A binder for this site has to cover charged groups and greasy ones at once. The surface is mostly loops, with helices alongside, and it mixes carboxylates, arginine and histidine with proline rings and a tryptophan. Polar groups that lose their water need new partners, while the rings need a close fit.

The target is a fungal mannosyl-oligosaccharide glucosidase: MLSLLPPDSPHLGAILDLVRDPEHLWSPYGLRSLSASHPEYGQGENYWKGPIWVQMNYLVLGALHKKYAKEAGPYQEKAQQIYTELRKNVVDNVFKEYERTGYVWEQYDPNNGEGRRSHPFTGWTSLVTLIISEKY

The starting binder is an antibody Fv: VH: QVQLQQPGAELVKPGASVKLSCKASGYTFTDYFMHWVKQRPGRGLEWIGRIYPKYGNTKYNEKFKSKATLTVDKPSSTAYMQLSSLTSEDSAVYYCARRDGSSTGGLAYWGQGTTVTVSS VL: QAVVTQESALTTSPGETVTLTCRSSTGAVTTNNFPNWVQEKPDHLFTGLIGGTSNRAPGVPARFSGSLIGNKAALTITGAQTEDEAIYFCALLYGGVRVFGGGTKLTVL

Modelled complex:
């Protein structure tokens, strides 16, 4: 979805602003699955309404690394900065929680980075190995 | 040009409530977070909370959660902060400040502040 | 609650480079703290300078820059001017809550 935009699209600029915004998608542990300012954020069972999923972060990192940080455009430097910080945040949190608990988790809490739901989780969170190796 | 207009002063009695206003102009009111900050001499600045006018949702510093209530009136582009159960500790200058429109979260534009004096 | 610490006062001269710092009691300041710098001039005139570590607010002169230096956020004024005499506050974000430092009084002689 993100990779479909041209590098000079004003929509890309708006999306990058939402991604980096701590009141929207940005957390120190990875991107939220829903903006923190959305009325539905954290409501109900809260499976997809805020928690951090490594596969969503993997797709965003891939688009930044392979396209928007490489291609000339008004947002190239911003995309590179977001990529560097997001990759570090996601990898560091997965390792921190692995050191604390001995497991990788299905999802992570955007407020404190703690693992939630299934553990040990062998599904999507294993993509962290590809994030470490920059294989998108 | 972005402007945030606040009344200069409010004189109030202990135990009362006061509703401070912040009238915004020069931009689309619903697109930007509005923050409130308290300043007392020798105490520096204290962040009270913020409201997102588009949805009306708020976040507060826990210290002020029972003291301050943030609201907006979209048609008049005005943010409000109500301070309840006033004491001498509430005598301060109160600012509204607009967050910038970027992902940085900076407080780019400030009102000139309302001086609240709580006296018997 | 986290404590944010700044120099109480610094003195510089016109044309000099001066750096103000902002330290967190919880550890190293990172970009996840979204360091924010504001300037207070006489009569409660507040202006935002820097947000998100290094991003200048609209209309802020290029001599103001923000960075991380060591474990602290930093505001650097390259080529200070007499009009830069002011009090400078930093704020750090902790889980959506902003905490201000005590402010640095900058004197330009």

All structures and outcomes here are computed rather than measured, so they are only predictions of binding. Numbering is sequential along each chain, not by an antibody convention. Binder residues are marked heavy-chain or light-chain, and unmarked residues belong to the target.

At the start, the heavy chain covers D21, E23, H24, S37 and P39 and also reaches D17 and R20. The light chain meets R20, P22, W26, P28, E85 and N89.

## Mutant 1: heavy-chain R50Y

With heavy-chain R50Y, the modelled interface is essentially unchanged. The arginine in CDR-H2 forms a salt bridge with E23, whereas the tyrosine simply lies against that glutamate. Ring contact may make up for the lost charge pair, or the pair may be worth little once the cost of shedding water is paid. The starting design stays.

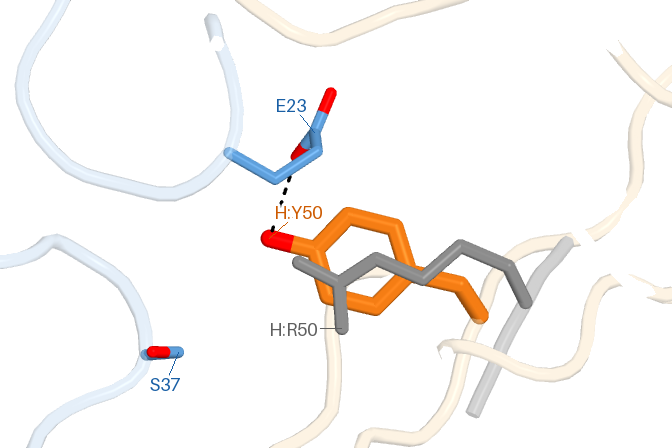
Heavy-chain R50Y beside target E23 and S37, with the old side chain in gray, the new one in orange and target residues in blue. Here and below, any dashes link polar atoms that lie close in one sampled model; some don't hold up in repeat predictions, and the text doesn't count them.

## Mutant 2: light-chain T31S+G95N

Light-chain T31S+G95N improves the modelled interface. In CDR-L1, serine keeps the hydrogen bond that threonine makes to E85. In CDR-L3, the glycine has no lasting contact, but asparagine reaches N111. This added contact is a plausible source of the gain, although neither edit is tested alone. Both are carried forward in the best design so far.

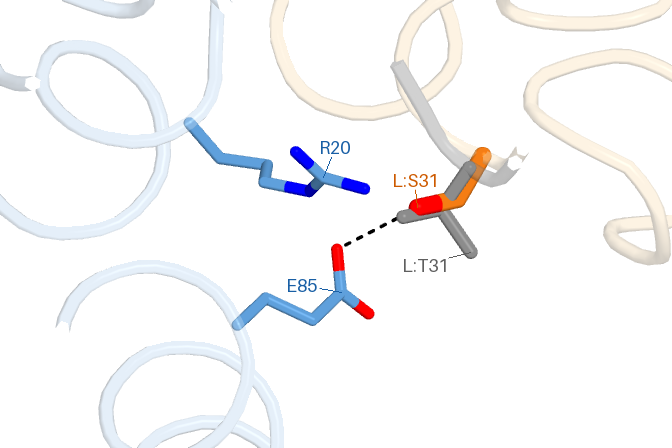
Light-chain T31S with target R20 and E85.

## Mutant 3: heavy-chain F33I and light-chain N32M+N95G

When heavy-chain F33I joins light-chain N32M+N95G, the modelled interface deteriorates sharply. The binder cannot be placed reliably, so only the old contacts can be described. Heavy-chain F33, in CDR-H1, rests against E23, H24 and S37. Light-chain N32 hydrogen-bonds to W26 and N89 and lies against P28, and light-chain N95 touches N111.

Isoleucine lacks a flat ring, methionine lacks the amide, and glycine has no side chain. Any of these losses could matter, and the mutant is set aside.

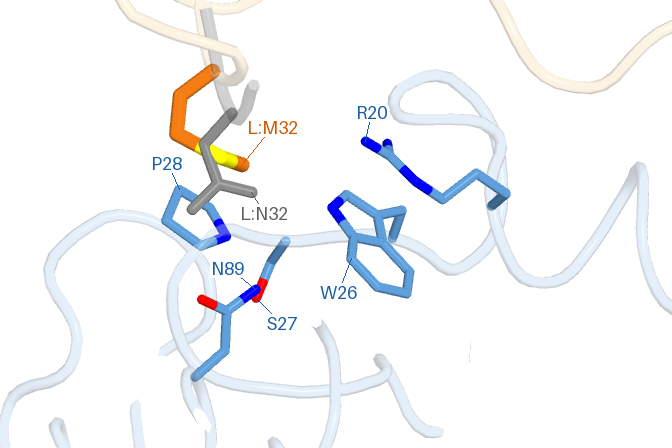
Light-chain N32M among target R20, W26, P28 and N89.

## Mutant 4: heavy-chain Y52K

Heavy-chain Y52K leaves the modelled interface about level. The CDR-H2 tyrosine leans on H24 and S37, while lysine only grazes S37. Elsewhere, E23 gains a hydrogen bond from heavy-chain H35 and a salt bridge from heavy-chain R99, which may offset the lost ring. The edit is not kept.

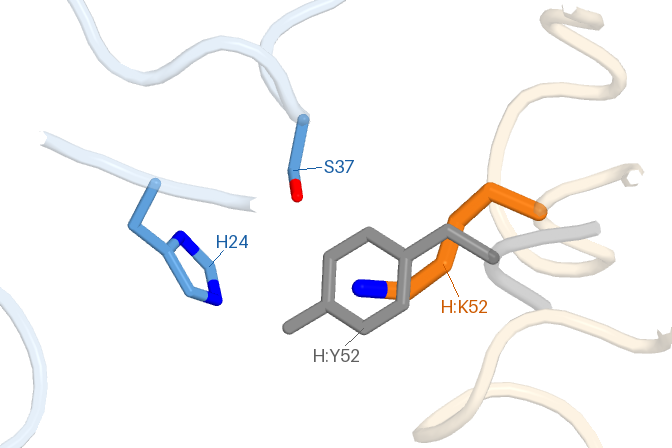
Heavy-chain Y52K near target H24 and S37.

## Mutant 5: heavy-chain F33Y

The single edit heavy-chain F33Y makes the modelled interface deteriorate. Tyrosine stays against E23 and hydrogen-bonds to its backbone, but gives up the phenylalanine's contacts with H24 and S37. Heavy-chain R50 and R99 also make additional contacts with E23.

Satisfying the hydroxyl may pull the ring away from a better seat. A new hydrogen bond does not necessarily repay lost packing, and phenylalanine is retained.

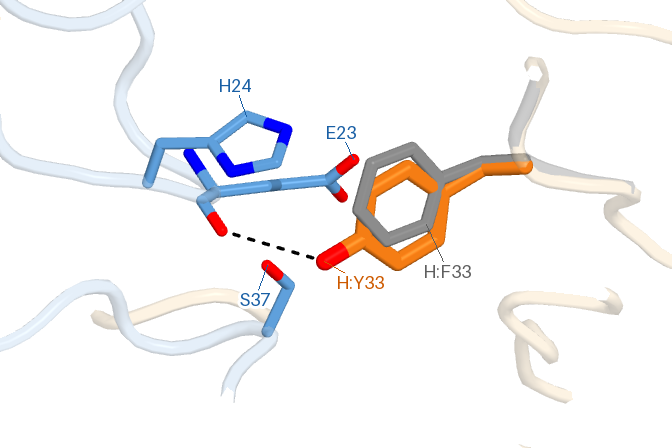
Heavy-chain F33Y with target E23, H24 and S37.

## Mutant 6: heavy-chain F33Y+Y55I and light-chain N95D

Combining heavy-chain F33Y+Y55I with light-chain N95D brings a large deterioration in the modelled interface. Heavy-chain Y33 behaves as before. In CDR-H2, heavy-chain I55 touches S37 and H38 as well as P39, the tyrosine's partner. However, heavy-chain Y52 loses H24, and heavy-chain N57 loses its hydrogen bond to the S37 backbone. Light-chain D95 trades N111 for a hydrogen bond to Y29.

The drop exceeds that of heavy-chain F33Y alone, so the other edits probably add a cost, perhaps by unsettling CDR-H2 or by bringing negative charge to an acid-rich site. None is kept.

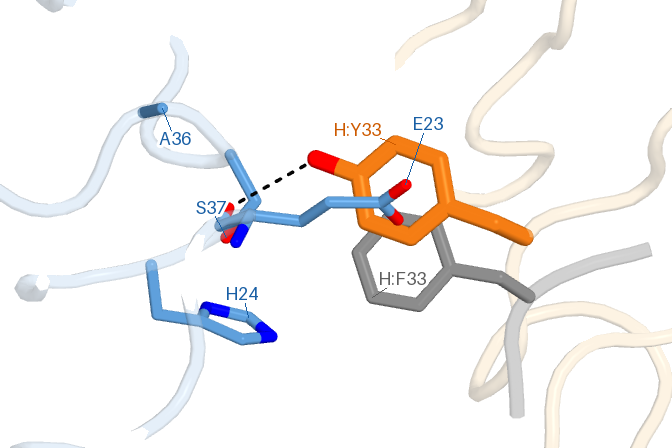
Heavy-chain F33Y with target E23, H24, A36 and S37.

## Mutant 7: light-chain S31T+N32D+F34Y

Under light-chain S31T+N32D+F34Y, the modelled interface deteriorates markedly. Threonine preserves the bond to E85. Aspartate keeps W26 and P28 and gains a salt bridge with R20, but loses N89. Tyrosine remains against R20 and P22 and adds hydrogen bonding to R20, including its backbone, yet leaves W26.

CDR-L1 thus shifts its contacts toward R20 at the expense of W26 and N89, apparently a poor exchange. Threonine is already present in the starting design, so suspicion falls on the other two edits. The best design so far stands.

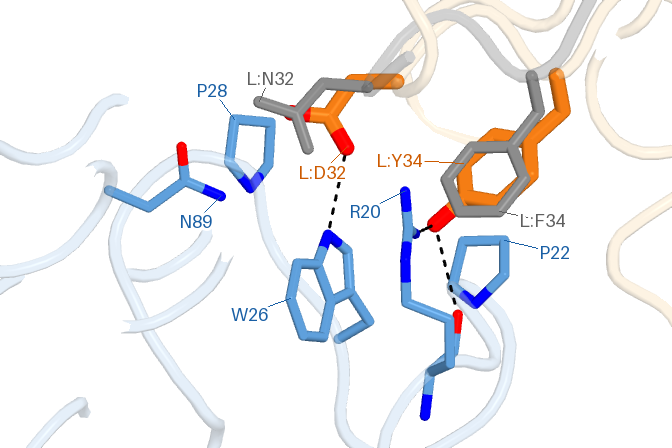
Light-chain N32D+F34Y among target R20, P22, W26, P28 and N89.

## Mutant 8: heavy-chain R99N+S102H and light-chain G96Y

Heavy-chain R99N+S102H with light-chain G96Y produces no clear change in the modelled interface. In CDR-H3, asparagine gives up the arginine's salt bridge with D21, and histidine brushes D17 just as serine does. In CDR-L3, the glycine skims E23, but tyrosine finds no steady partner. The D21 bridge therefore looks dispensable, unless another edit masks its loss. These edits are dropped.

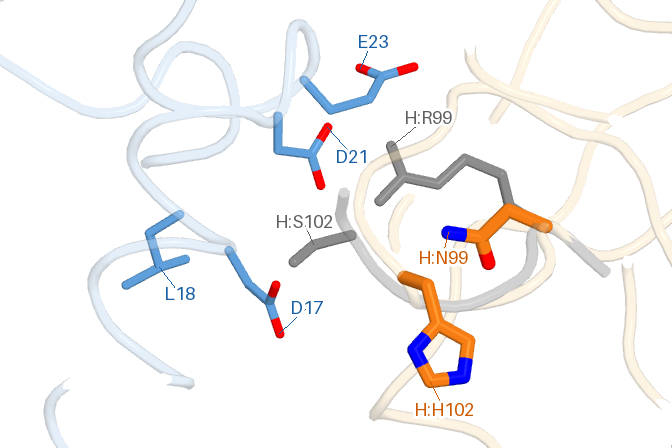
Heavy-chain R99N+S102H near target D17, D21 and E23.

## Mutant 9: light-chain G96L

The edit light-chain G96L improves the modelled interface. Where glycine hardly reaches E23, leucine settles against it. A glutamate has methylene groups below its charged tip, and these can make good contact with a hydrocarbon side chain.

Since tyrosine makes no stable contact from this position, shape seems to matter more than bulk. This mutant becomes the best design so far.

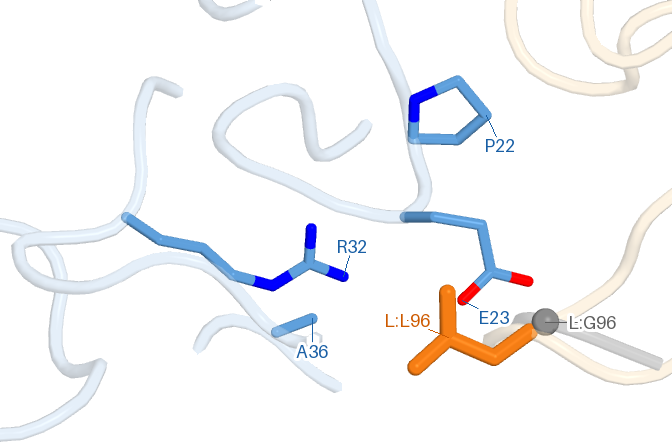
Light-chain G96L with target P22, E23, R32 and A36.

## Mutant 10: heavy-chain Y32D+G101L and light-chain S31T

The modelled interface improves with heavy-chain Y32D+G101L and light-chain S31T. Heavy-chain position 32, in CDR-H1, has no steady target contact before or after. Heavy-chain L101 in CDR-H3 just reaches D21, which glycine does not, while heavy-chain S103 loses D17, R20 and D21. Light-chain T31 keeps the bond to E85.

The contacts do not explain the gain. A change in CDR-H3 conformation is possible, but no single edit can be credited. All three are carried forward.

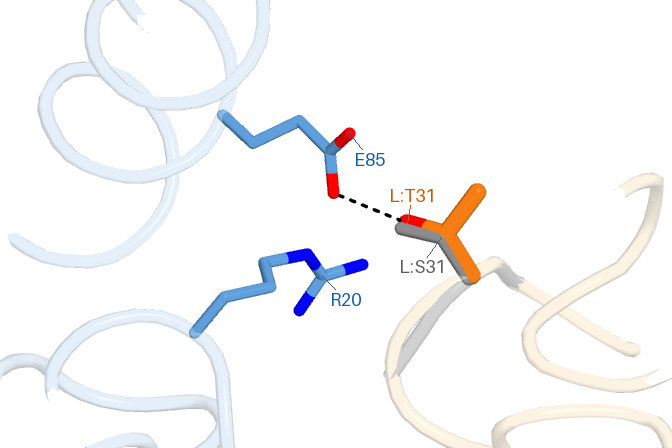
Light-chain S31T with target R20 and E85.

## Mutant 11: heavy-chain L101T and light-chain R98W

After heavy-chain L101T and light-chain R98W, the modelled interface holds steady. The leucine's faint contact with D21 becomes an equally faint one between threonine and D17. Light-chain position 98, in CDR-L3, stays clear of the target with either side chain. Both positions appear peripheral here, and neither edit is adopted.

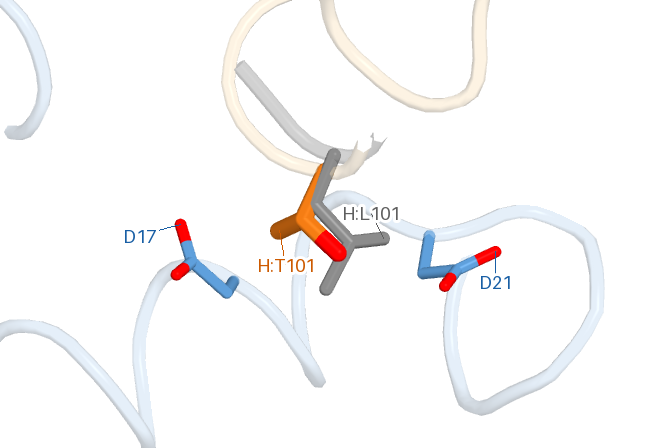
Heavy-chain L101T near target D17 and D21.

## Mutant 12: heavy-chain Y55F and light-chain T31N

Pairing heavy-chain Y55F with light-chain T31N makes little difference to the modelled interface. Phenylalanine rests on P39 as tyrosine does, suggesting that the ring matters more than the hydroxyl. Asparagine takes over the hydrogen bond to E85. Each edit preserves the existing interaction, and the best design so far is unchanged.

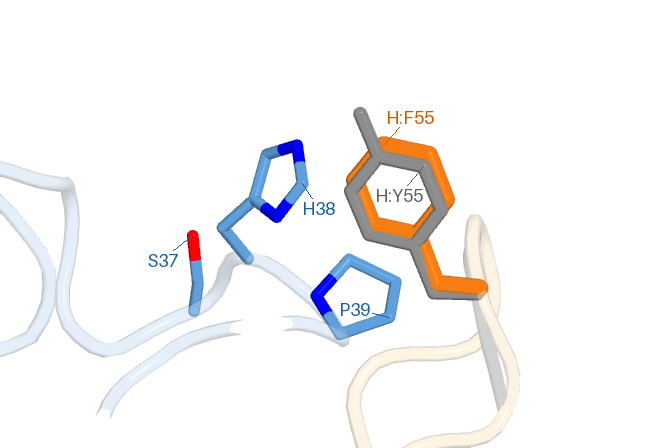
Heavy-chain Y55F beside target S37, H38 and P39.

## Mutant 13: heavy-chain R99T and light-chain F34W

Heavy-chain R99T with light-chain F34W causes the modelled interface to deteriorate steeply. Threonine loses the D21 salt bridge. Tryptophan keeps R20 and P22 but not W26, and light-chain T31 loses its bond to E85. A new salt bridge from light-chain R98 to E23 does not compensate.

Because mutant 8 tolerates losing the D21 bridge, the larger ring is the likelier cause, perhaps by displacing CDR-L1. Both edits are discarded.

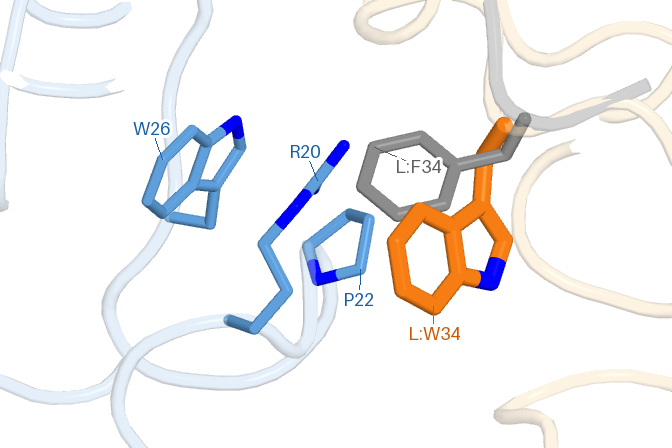
Light-chain F34W with target R20, P22 and W26.

## Mutant 14: heavy-chain F33Q and light-chain T31K+N32Y

For heavy-chain F33Q with light-chain T31K+N32Y, the modelled interface deteriorates greatly. Glutamine hydrogen-bonds to E23 and S37, where phenylalanine offers a ring face, and lysine forms a salt bridge with E85. Tyrosine retains P28 and N89 but loses the hydrogen bond to W26.

Nearby, heavy-chain R50 loses its bridge to E23 and light-chain F34 loses R20. Heavy-chain N57 gains P39, and heavy-chain R99 and light-chain R98 engage E23. The new polar pairs seem unable to replace the original fit, though the blame cannot be divided. The edits are not kept.

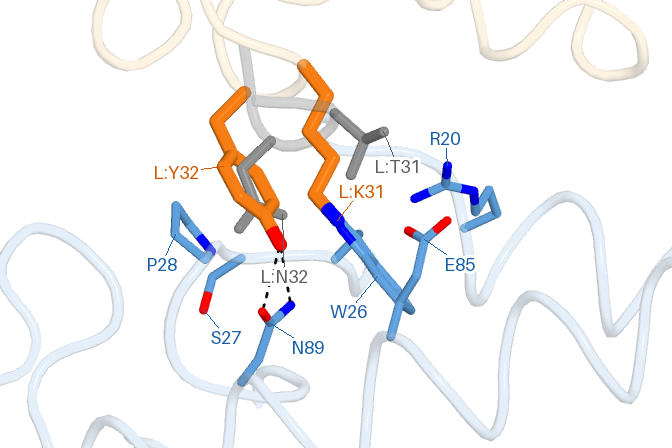
Light-chain T31K+N32Y among target W26, P28, E85 and N89.

## What the site asks for

The best design overall is mutant 10, whose modelled interface is confidently predicted and much improved over the start. It carries heavy-chain Y32D+G101L and light-chain G95N+G96L, with light-chain position 31 back at threonine.

Its sequences are: VH: QVQLQQPGAELVKPGASVKLSCKASGYTFTDDFMHWVKQRPGRGLEWIGRIYPKYGNTKYNEKFKSKATLTVDKPSSTAYMQLSSLTSEDSAVYYCARRDLSSTGGLAYWGQGTTVTVSS VL: QAVVTQESALTTSPGETVTLTCRSSTGAVTTNNFPNWVQEKPDHLFTGLIGGTSNRAPGVPARFSGSLIGNKAALTITGAQTEDEAIYFCALLYNLVRVFGGGTKLTVL

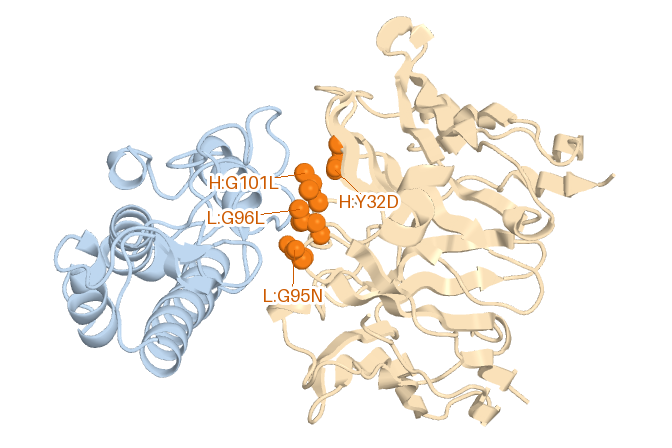
The final complex, with the target in pale blue, the binder in pale orange and side chains that differ from the start as orange spheres.

The predictions favor close nonpolar contact around P22 and E23, supplied by phenylalanine at heavy-chain 33 and light-chain 34 and by leucine at light-chain 93 and 96. They also favor light-chain N32, a compact neutral amide that bonds to both W26 and N89. The evidence is cleanest for heavy-chain 33 and light-chain 96, which are edited alone.

Around this core, the predictions support light-chain N95 against N111, an aromatic ring at heavy-chain 55 against P39, and keeping heavy-chain N57 bonded to the S37 backbone. Light-chain 31 accepts threonine, serine or asparagine as a partner for E85. Heavy-chain 50, 52 and 99 appear more forgiving.

The predictions argue against enlarging either core phenylalanine or making it polar, and against replacing light-chain N32, although most of that evidence comes from combined edits. Above all, they disfavor adding hydrogen bonds or salt bridges at the cost of the fit around E23, W26 and S37.